Mutating a nanobody against a bacterial HEAT repeat protein

The target is a bacterial HEAT repeat domain-containing protein: MSDRPDELKKLSEIAADMKLPSDIRRKAIEQLGAIYTHEALLVLLDIAANENLVNKDRDLALKQAREVIKKTSPQ

The starting binder is a nanobody, numbered sequentially along its chain: QVQLQESGGGLVQAGGSLRLSCAASGNISGIYGMGWYRQAPGKEREFVAGILLGRFPFYADSVKGRFTISRDNAKNTVYLQMNSLKPEDTAVYYCAVGKPSVSSSSSIIYYWGQGTQVTVSS

In silico complex, binder last:
Amino acid sequence: MSDRPDELKKLSEIAADMKLPSDIRRKAIEQLGAIYTHEALLVLLDIAANENLVNKDRDLALKQAREVIKKTSPQ
Amino acid sequence: QVQLQESGGGLVQAGGSLRLSCAASGNISGIYGMGWYRQAPGKEREFVAGILLGRFPFYADSVKGRFTISRDNAKNTVYLQMNSLKPEDTAVYYCAVGKPSVSSSSSIIYYWGQGTQVTVSS
Repeated sequence: MSDRPDELKKLSEIAADMKLPSDIRRKAIEQLGAIYTHEALLVLLDIAANENLVNKDRDLALKQAREVIKKTSPQ
Repeated sequence: QVQLQESGGGLVQAGGSLRLSCAASGNISGIYGMGWYRQAPGKEREFVAGILLGRFPFYADSVKGRFTISRDNAKNTVYLQMNSLKPEDTAVYYCAVGKPSVSSSSSIIYYWGQGTQVTVSS
């Protein structure tokens, strides 16, 4: 019922935690992209704009954000 | 509040070109993306082209290679150069910006222009 905000917050924290292995961070980013909501889009864009993160992860987040926008209708 | 001013639509023959402009004003801080959607009669509004974070363009498959989006960040203006136009491109084109909701950072508010008609005759 209200689990989506907690899921987004947890995935965002995982994606941004540079102490975690890179495969775990990238998996979190992919899971964010699979949600296909405006809220997940905002999280992906924050990741893409975060200069403290690895460029490969930022590029993945940007790719996921573009797909969400192309495949969802704006409200 | 964001206001969008579109211009550049019109009537053109197939194979021709048009350039659309959209200037954003008002409370423009926090805009994550600007772009263009279009809606033909009897069809749903569809994505055409966008720029994320002021510098990353991307396109719907149907317009790749023919349309080019660009942004003048100093003027908060986006442009859509439409080349090799086809009758299927006939639609009302809407400028759109997205930014986080003031009351909730987990949701998005879209602001829309009034639309500009593009008509491509065969």

Every structure and every effect on binding described here is a computational estimate, not a measurement.

With F58E, predicted binding comes out weaker than for the starting design, which remains the running best. In the binder's CDR2 loop, F58 lies against target R66, I69 and K70. Glutamate might seem a good partner for two basic residues, but the variant has no reliable pose. Their long hydrocarbon stems, together with I69, probably suit a ring better.

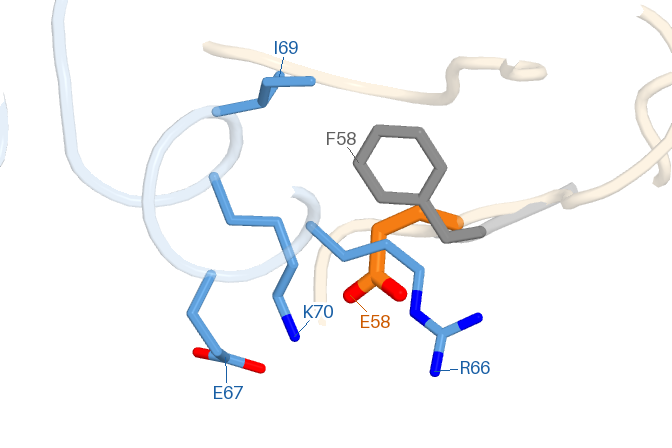
F58E laid onto the earlier pose, with the old side chain gray, the new one orange, and target R66, E67, I69 and K70 blue. In every panel, a dashed line is a polar contact in that particular model; some don't hold up in repeat predictions, and the text doesn't count them.

Against the running best, the Y59D variant wins by a wide margin on predicted affinity, and the mutation is kept. Either side chain at this CDR2 position only grazes target K70. Elsewhere, binder Y32 gains a hydrogen bond to target D46 and leaves target L41, binder S107 replaces S106 against target E39, and binder I108 leaves target H38. The benefit may come from this rearrangement, since the local contact does not explain it.

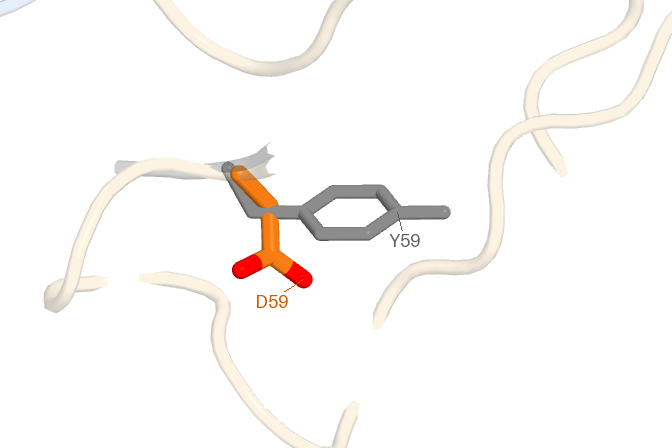
Y59D, with no target residue close enough to draw.

With F56L, the binder is predicted to grip the target far worse. F56 in CDR2 rests on target L62, and the leucine variant cannot be placed with confidence. Leucine is also hydrophobic, so the ring's reach or flat face may be what matters.

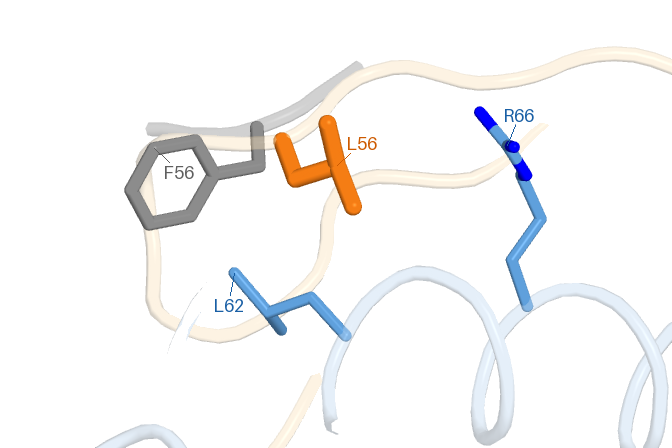
F56L beside target L62 and R66.

With D59Y+S107G, computed binding comes out far weaker than for the running best. The first mutation restores the original tyrosine, while the second trades a CDR3 contact with target E39 for a faint one with target L42. Binder Y32 loses its hydrogen bond to target D46, despite added packing on target H38 and L41. This design alone cannot apportion the loss between the mutations.

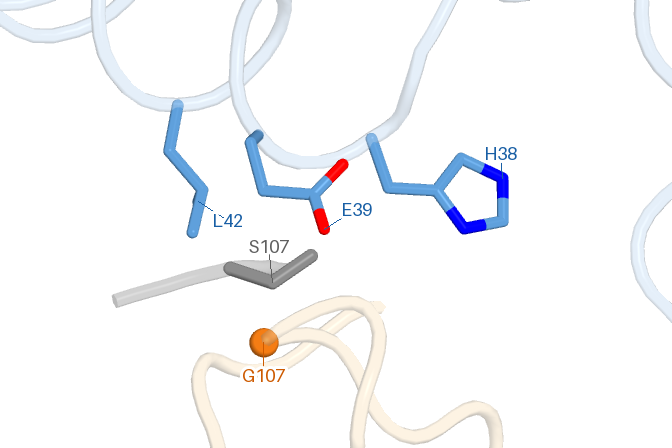
S107G beside target H38, E39 and L42.

The I109Y variant loses heavily to the running best on predicted affinity. Neither residue at this CDR3 position makes lasting contact with the target. Binder S107 leaves target E39 as binder I108 meets target H38, so the larger side chain may act by rearranging the loop.

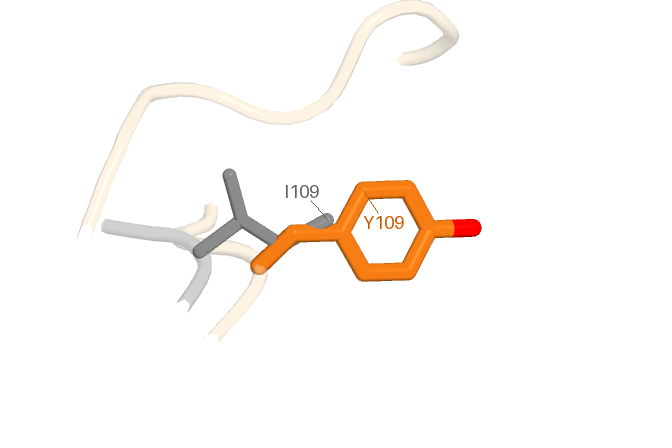
I109Y, with no target residue near enough to show.

With S107G alone, the modelled grip is far worse. Serine's contact with target E39 again gives way to a glancing touch on target L42, and glycine may also loosen CDR3. The mutation is therefore costly even with binder D59 in place.

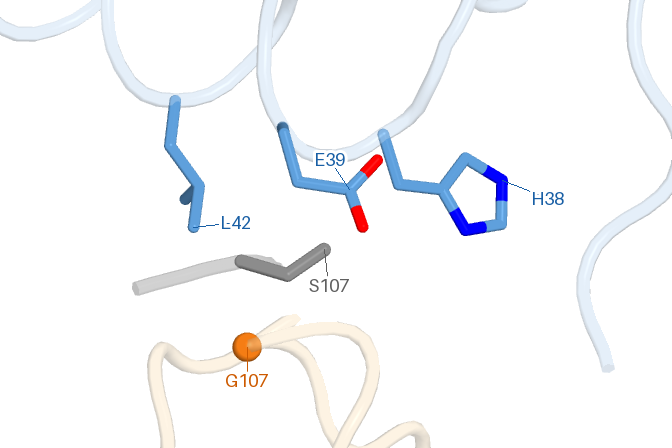
S107G with target H38, E39 and L42.

With V102K, predicted binding comes out stronger, and the running best now carries Y59D+V102K. Neither valine nor lysine at this CDR3 position steadily touches the target. However, binder S107 and the backbone of binder I108 both gain hydrogen bonds to the backbone of target H38, and binder R55 no longer sits near the like charge of target R58. These indirect changes plausibly account for the gain.

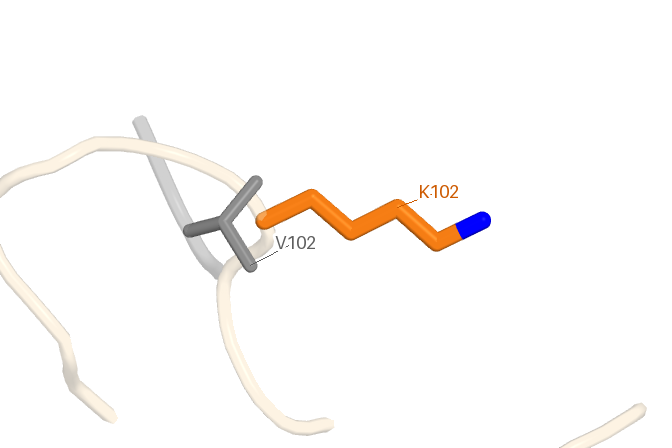
V102K, with no target residue within drawing range.

Against the running best, the P100D variant loses by a wide margin on computed affinity. The CDR3 proline only brushes target L42, whereas aspartate presses a charged group against that hydrophobic side chain. Packing grows elsewhere, but the hydrogen bonds from binder Y32 to target D46 and from binder S107 to target H38 disappear. Proline's rigidity may be what holds the loop in position.

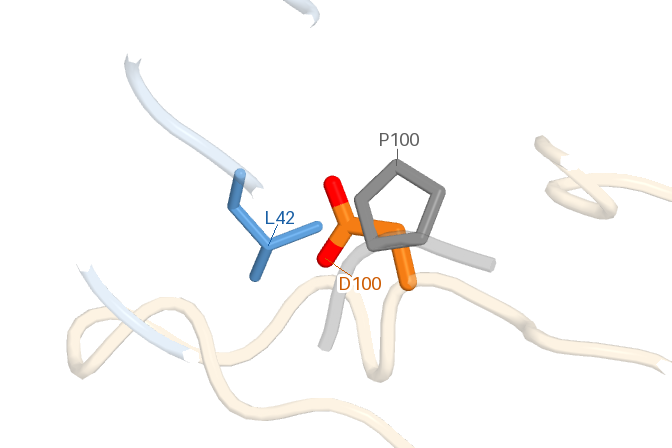
P100D beside target L42.

With F58D+S107E, the binder is expected to grip far worse. The pair removes the ring lying on target R66, I69 and K70 and the serine bonded to target H38, adding an acid where target E39 could repel it. No dependable pose emerges, and either mutation could be responsible.

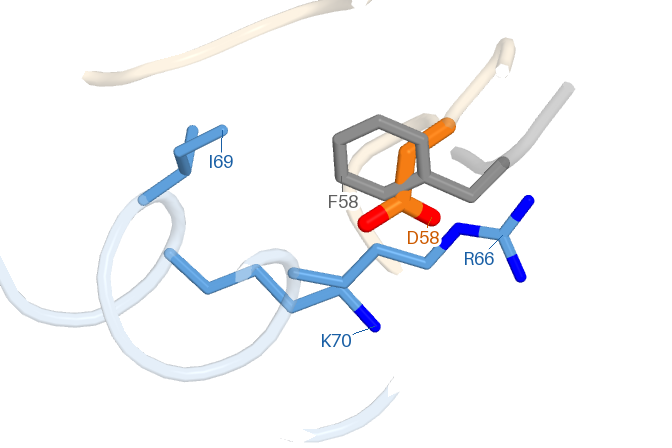
F58D beside target R66, I69 and K70.

With Y110L, modelled binding comes out far weaker than for the running best. Y110 in CDR3 spans target H38 and P74, while leucine reaches only P74. Binder Y32 and S107 also lose their hydrogen bonds to the target, suggesting that the ring steadies the surrounding interface.

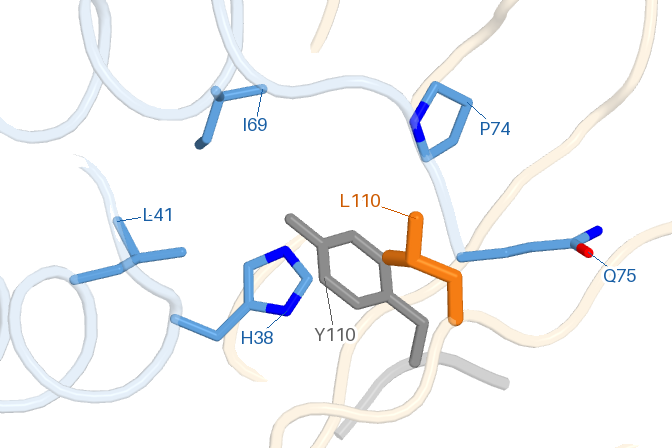
Y110L among target H38, L41, I69, P74 and Q75.

The P100G variant falls far behind the running best on predicted affinity. Glycine skims target L42 much as proline does, yet the same two hydrogen bonds vanish as with aspartate. Since a charged and an uncharged replacement both fare badly, the loss of proline's backbone constraint is the likelier common cause.

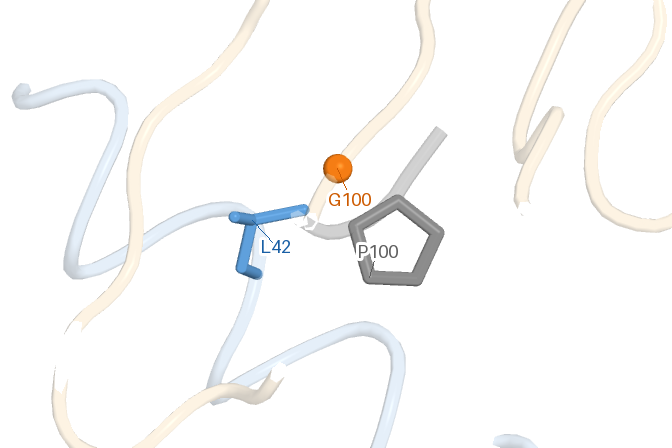
P100G next to target L42.

With L53F, the computed grip is worse. L53 in CDR2 sits on target A48 and A49, and phenylalanine extends to target L45 and L62 as well. Binder D61 also gains a salt bridge to target K70, but binder S107 and I108 lose their hydrogen bonds to target H38. The extra bulk may improve local packing at the expense of the fit of CDR3.

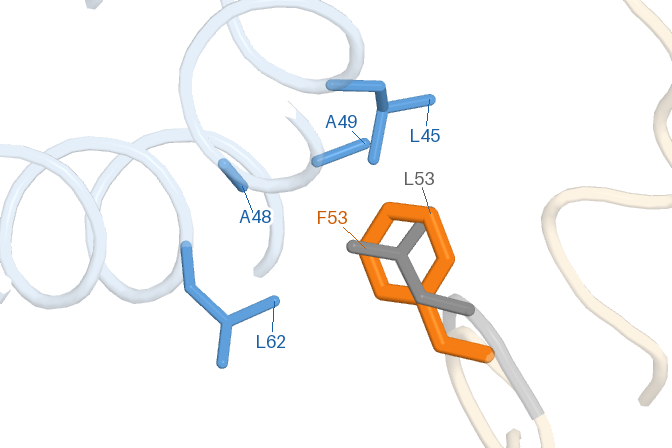
L53F among target L45, A48, A49 and L62.

With F58L+P100I, predicted binding comes out far weaker than for the running best. Both replacements are hydrophobic, but they remove the ring on target R66, I69 and K70 and the proline near target L42. The pose is too uncertain to show new contacts, and the two effects cannot be separated.

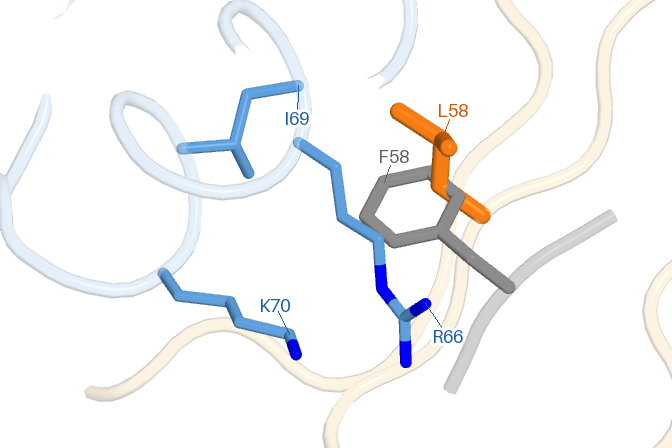
F58L with target R66, I69 and K70.

Against the running best, the Y32H variant loses heavily on modelled affinity. Y32 in CDR1 lies against target L42, L45 and D46 and hydrogen-bonds to D46. Histidine keeps only the L45 contact, probably because it is too short to reach the acid. Binder S107 also comes away from target H38 and E39.

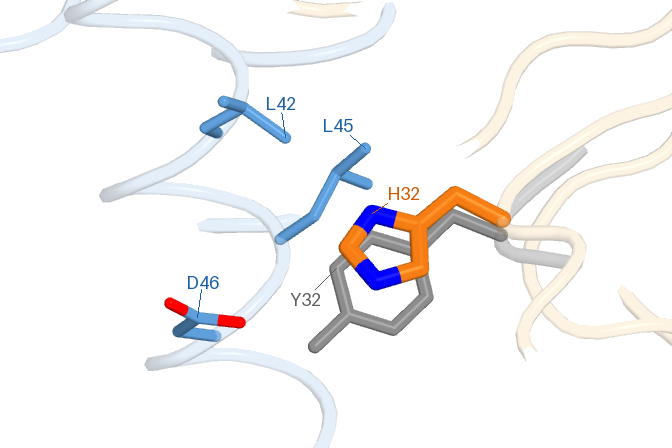
Y32H beside target L42, L45 and D46.

With F58Q, the binder is predicted to grip far worse. Replacing the ring on target R66, I69 and K70 again leaves no trustworthy pose. Glutamine is neutral, so negative charge alone cannot explain the losses at this position, whereas a need for aromatic packing fits every replacement tried.

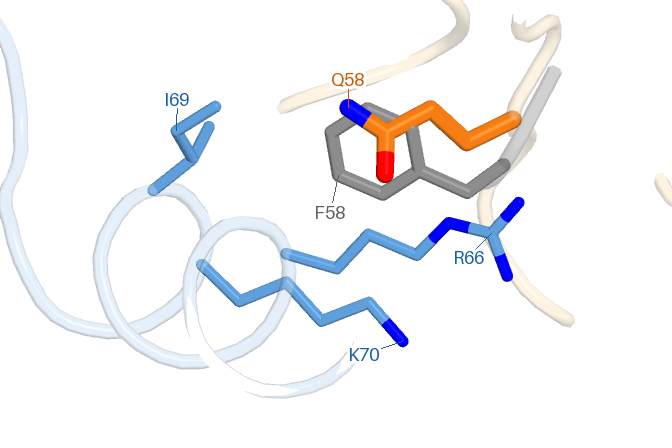
F58Q near target R66, I69 and K70.

With S105R+Y110P, computed binding comes out far weaker than for the running best. In CDR3, arginine only grazes target E39, as serine does, while proline keeps tyrosine's contact with target H38 but loses target P74. The pose shifts, and binder Y37 gains a hydrogen bond to the backbone of target I69 as binder Y32 and S107 lose theirs to target D46 and H38. The result echoes Y110L, though S105R may contribute.

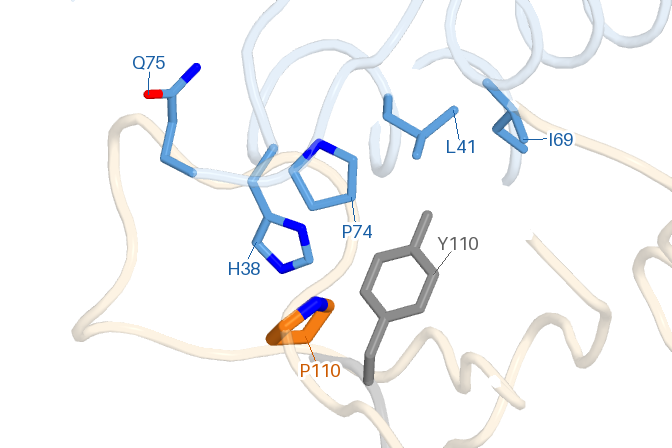
Y110P among target H38, L41, I69, P74 and Q75.

The Y32K+G98L variant wins on predicted affinity and becomes the running best. Lysine exchanges tyrosine's packing and hydrogen bond for a salt bridge with target D46. In CDR3, leucine settles on target I69, where glycine has no stable contact. Pairing opposite charges and covering hydrophobic surface apparently outweigh the lost hydrogen bond from binder S107 to target H38, but neither mutation is tested alone.

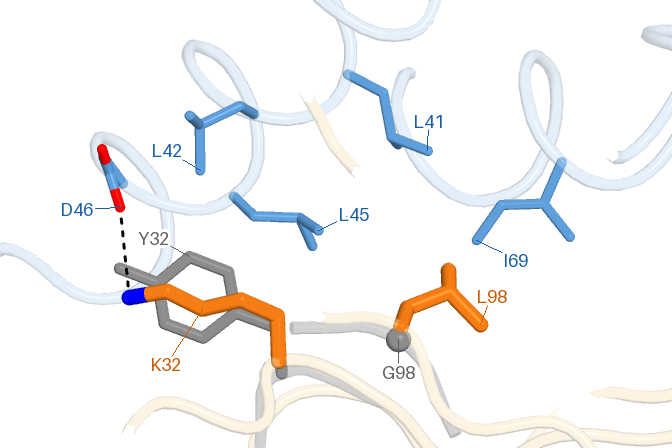
Y32K+G98L with target L41, L42, L45, D46 and I69.

With S107E, the modelled grip is worse. Glutamate retains serine's contacts with target H38 and E39 but brings its negative charge close to that of E39. Repulsion is the likely cost.

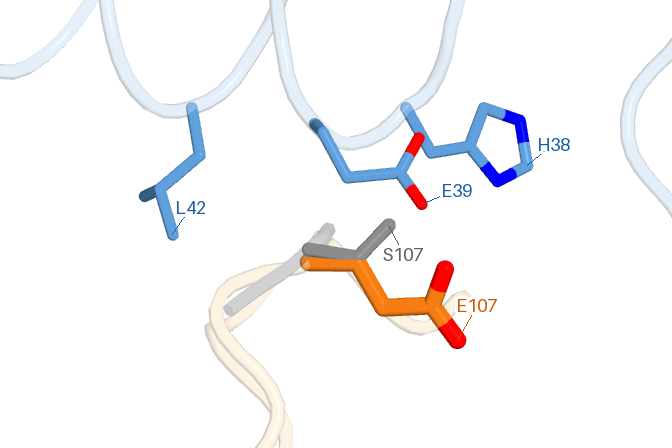
S107E beside target H38, E39 and L42.

The best design overall carries Y32K+Y59D+G98L+V102K, has a confidently modelled interface, and is predicted to bind far more strongly than the starting nanobody: QVQLQESGGGLVQAGGSLRLSCAASGNISGIKGMGWYRQAPGKEREFVAGILLGRFPFDADSVKGRFTISRDNAKNTVYLQMNSLKPEDTAVYYCAVLKPSKSSSSSIIYYWGQGTQVTVSS

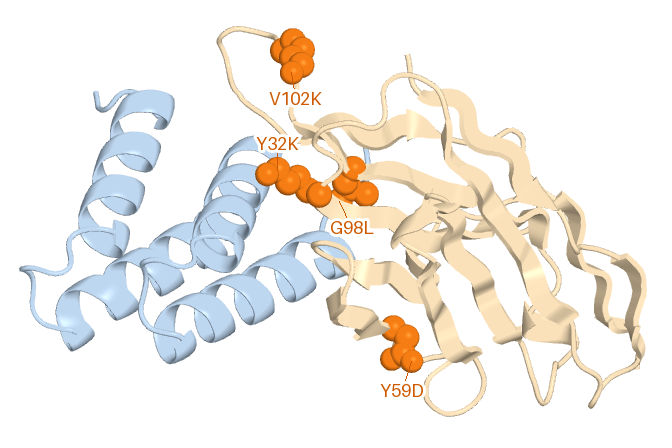
The final complex, with the target pale blue, the binder pale orange and the mutated side chains as orange spheres.

The predictions favor a binder that covers the hydrophobic faces of this target's helices with aromatic and aliphatic side chains. In CDR2, that means rings at F56 and F58, lying on target L62 and on target R66, I69 and K70 respectively, and leucines at 52 and 53 over the patch around target L45, A48 and A49. Binder F47 and L98 add cover on target I69, and binder I108 covers target L41, L42 and L45. Binder Y37, Y110 and W112 gather around target P74, with Y110 also reaching target H38.

On the polar side, they favor a side chain at binder position 32 long enough to bond with target D46, either tyrosine or, alongside L98, lysine. CDR3 does best with proline at 100, serine at 107 and the backbone of I108 bonded to that of target H38. Binder D59 and K102 help despite little or no direct contact, so positions outside the interface deserve attention too. The predictions argue against removing the binder's rings at 56, 58 or 110, placing glycine at 100 or 107, enlarging 53 or 109 to an aromatic residue, and setting an acid against target E39 or L42.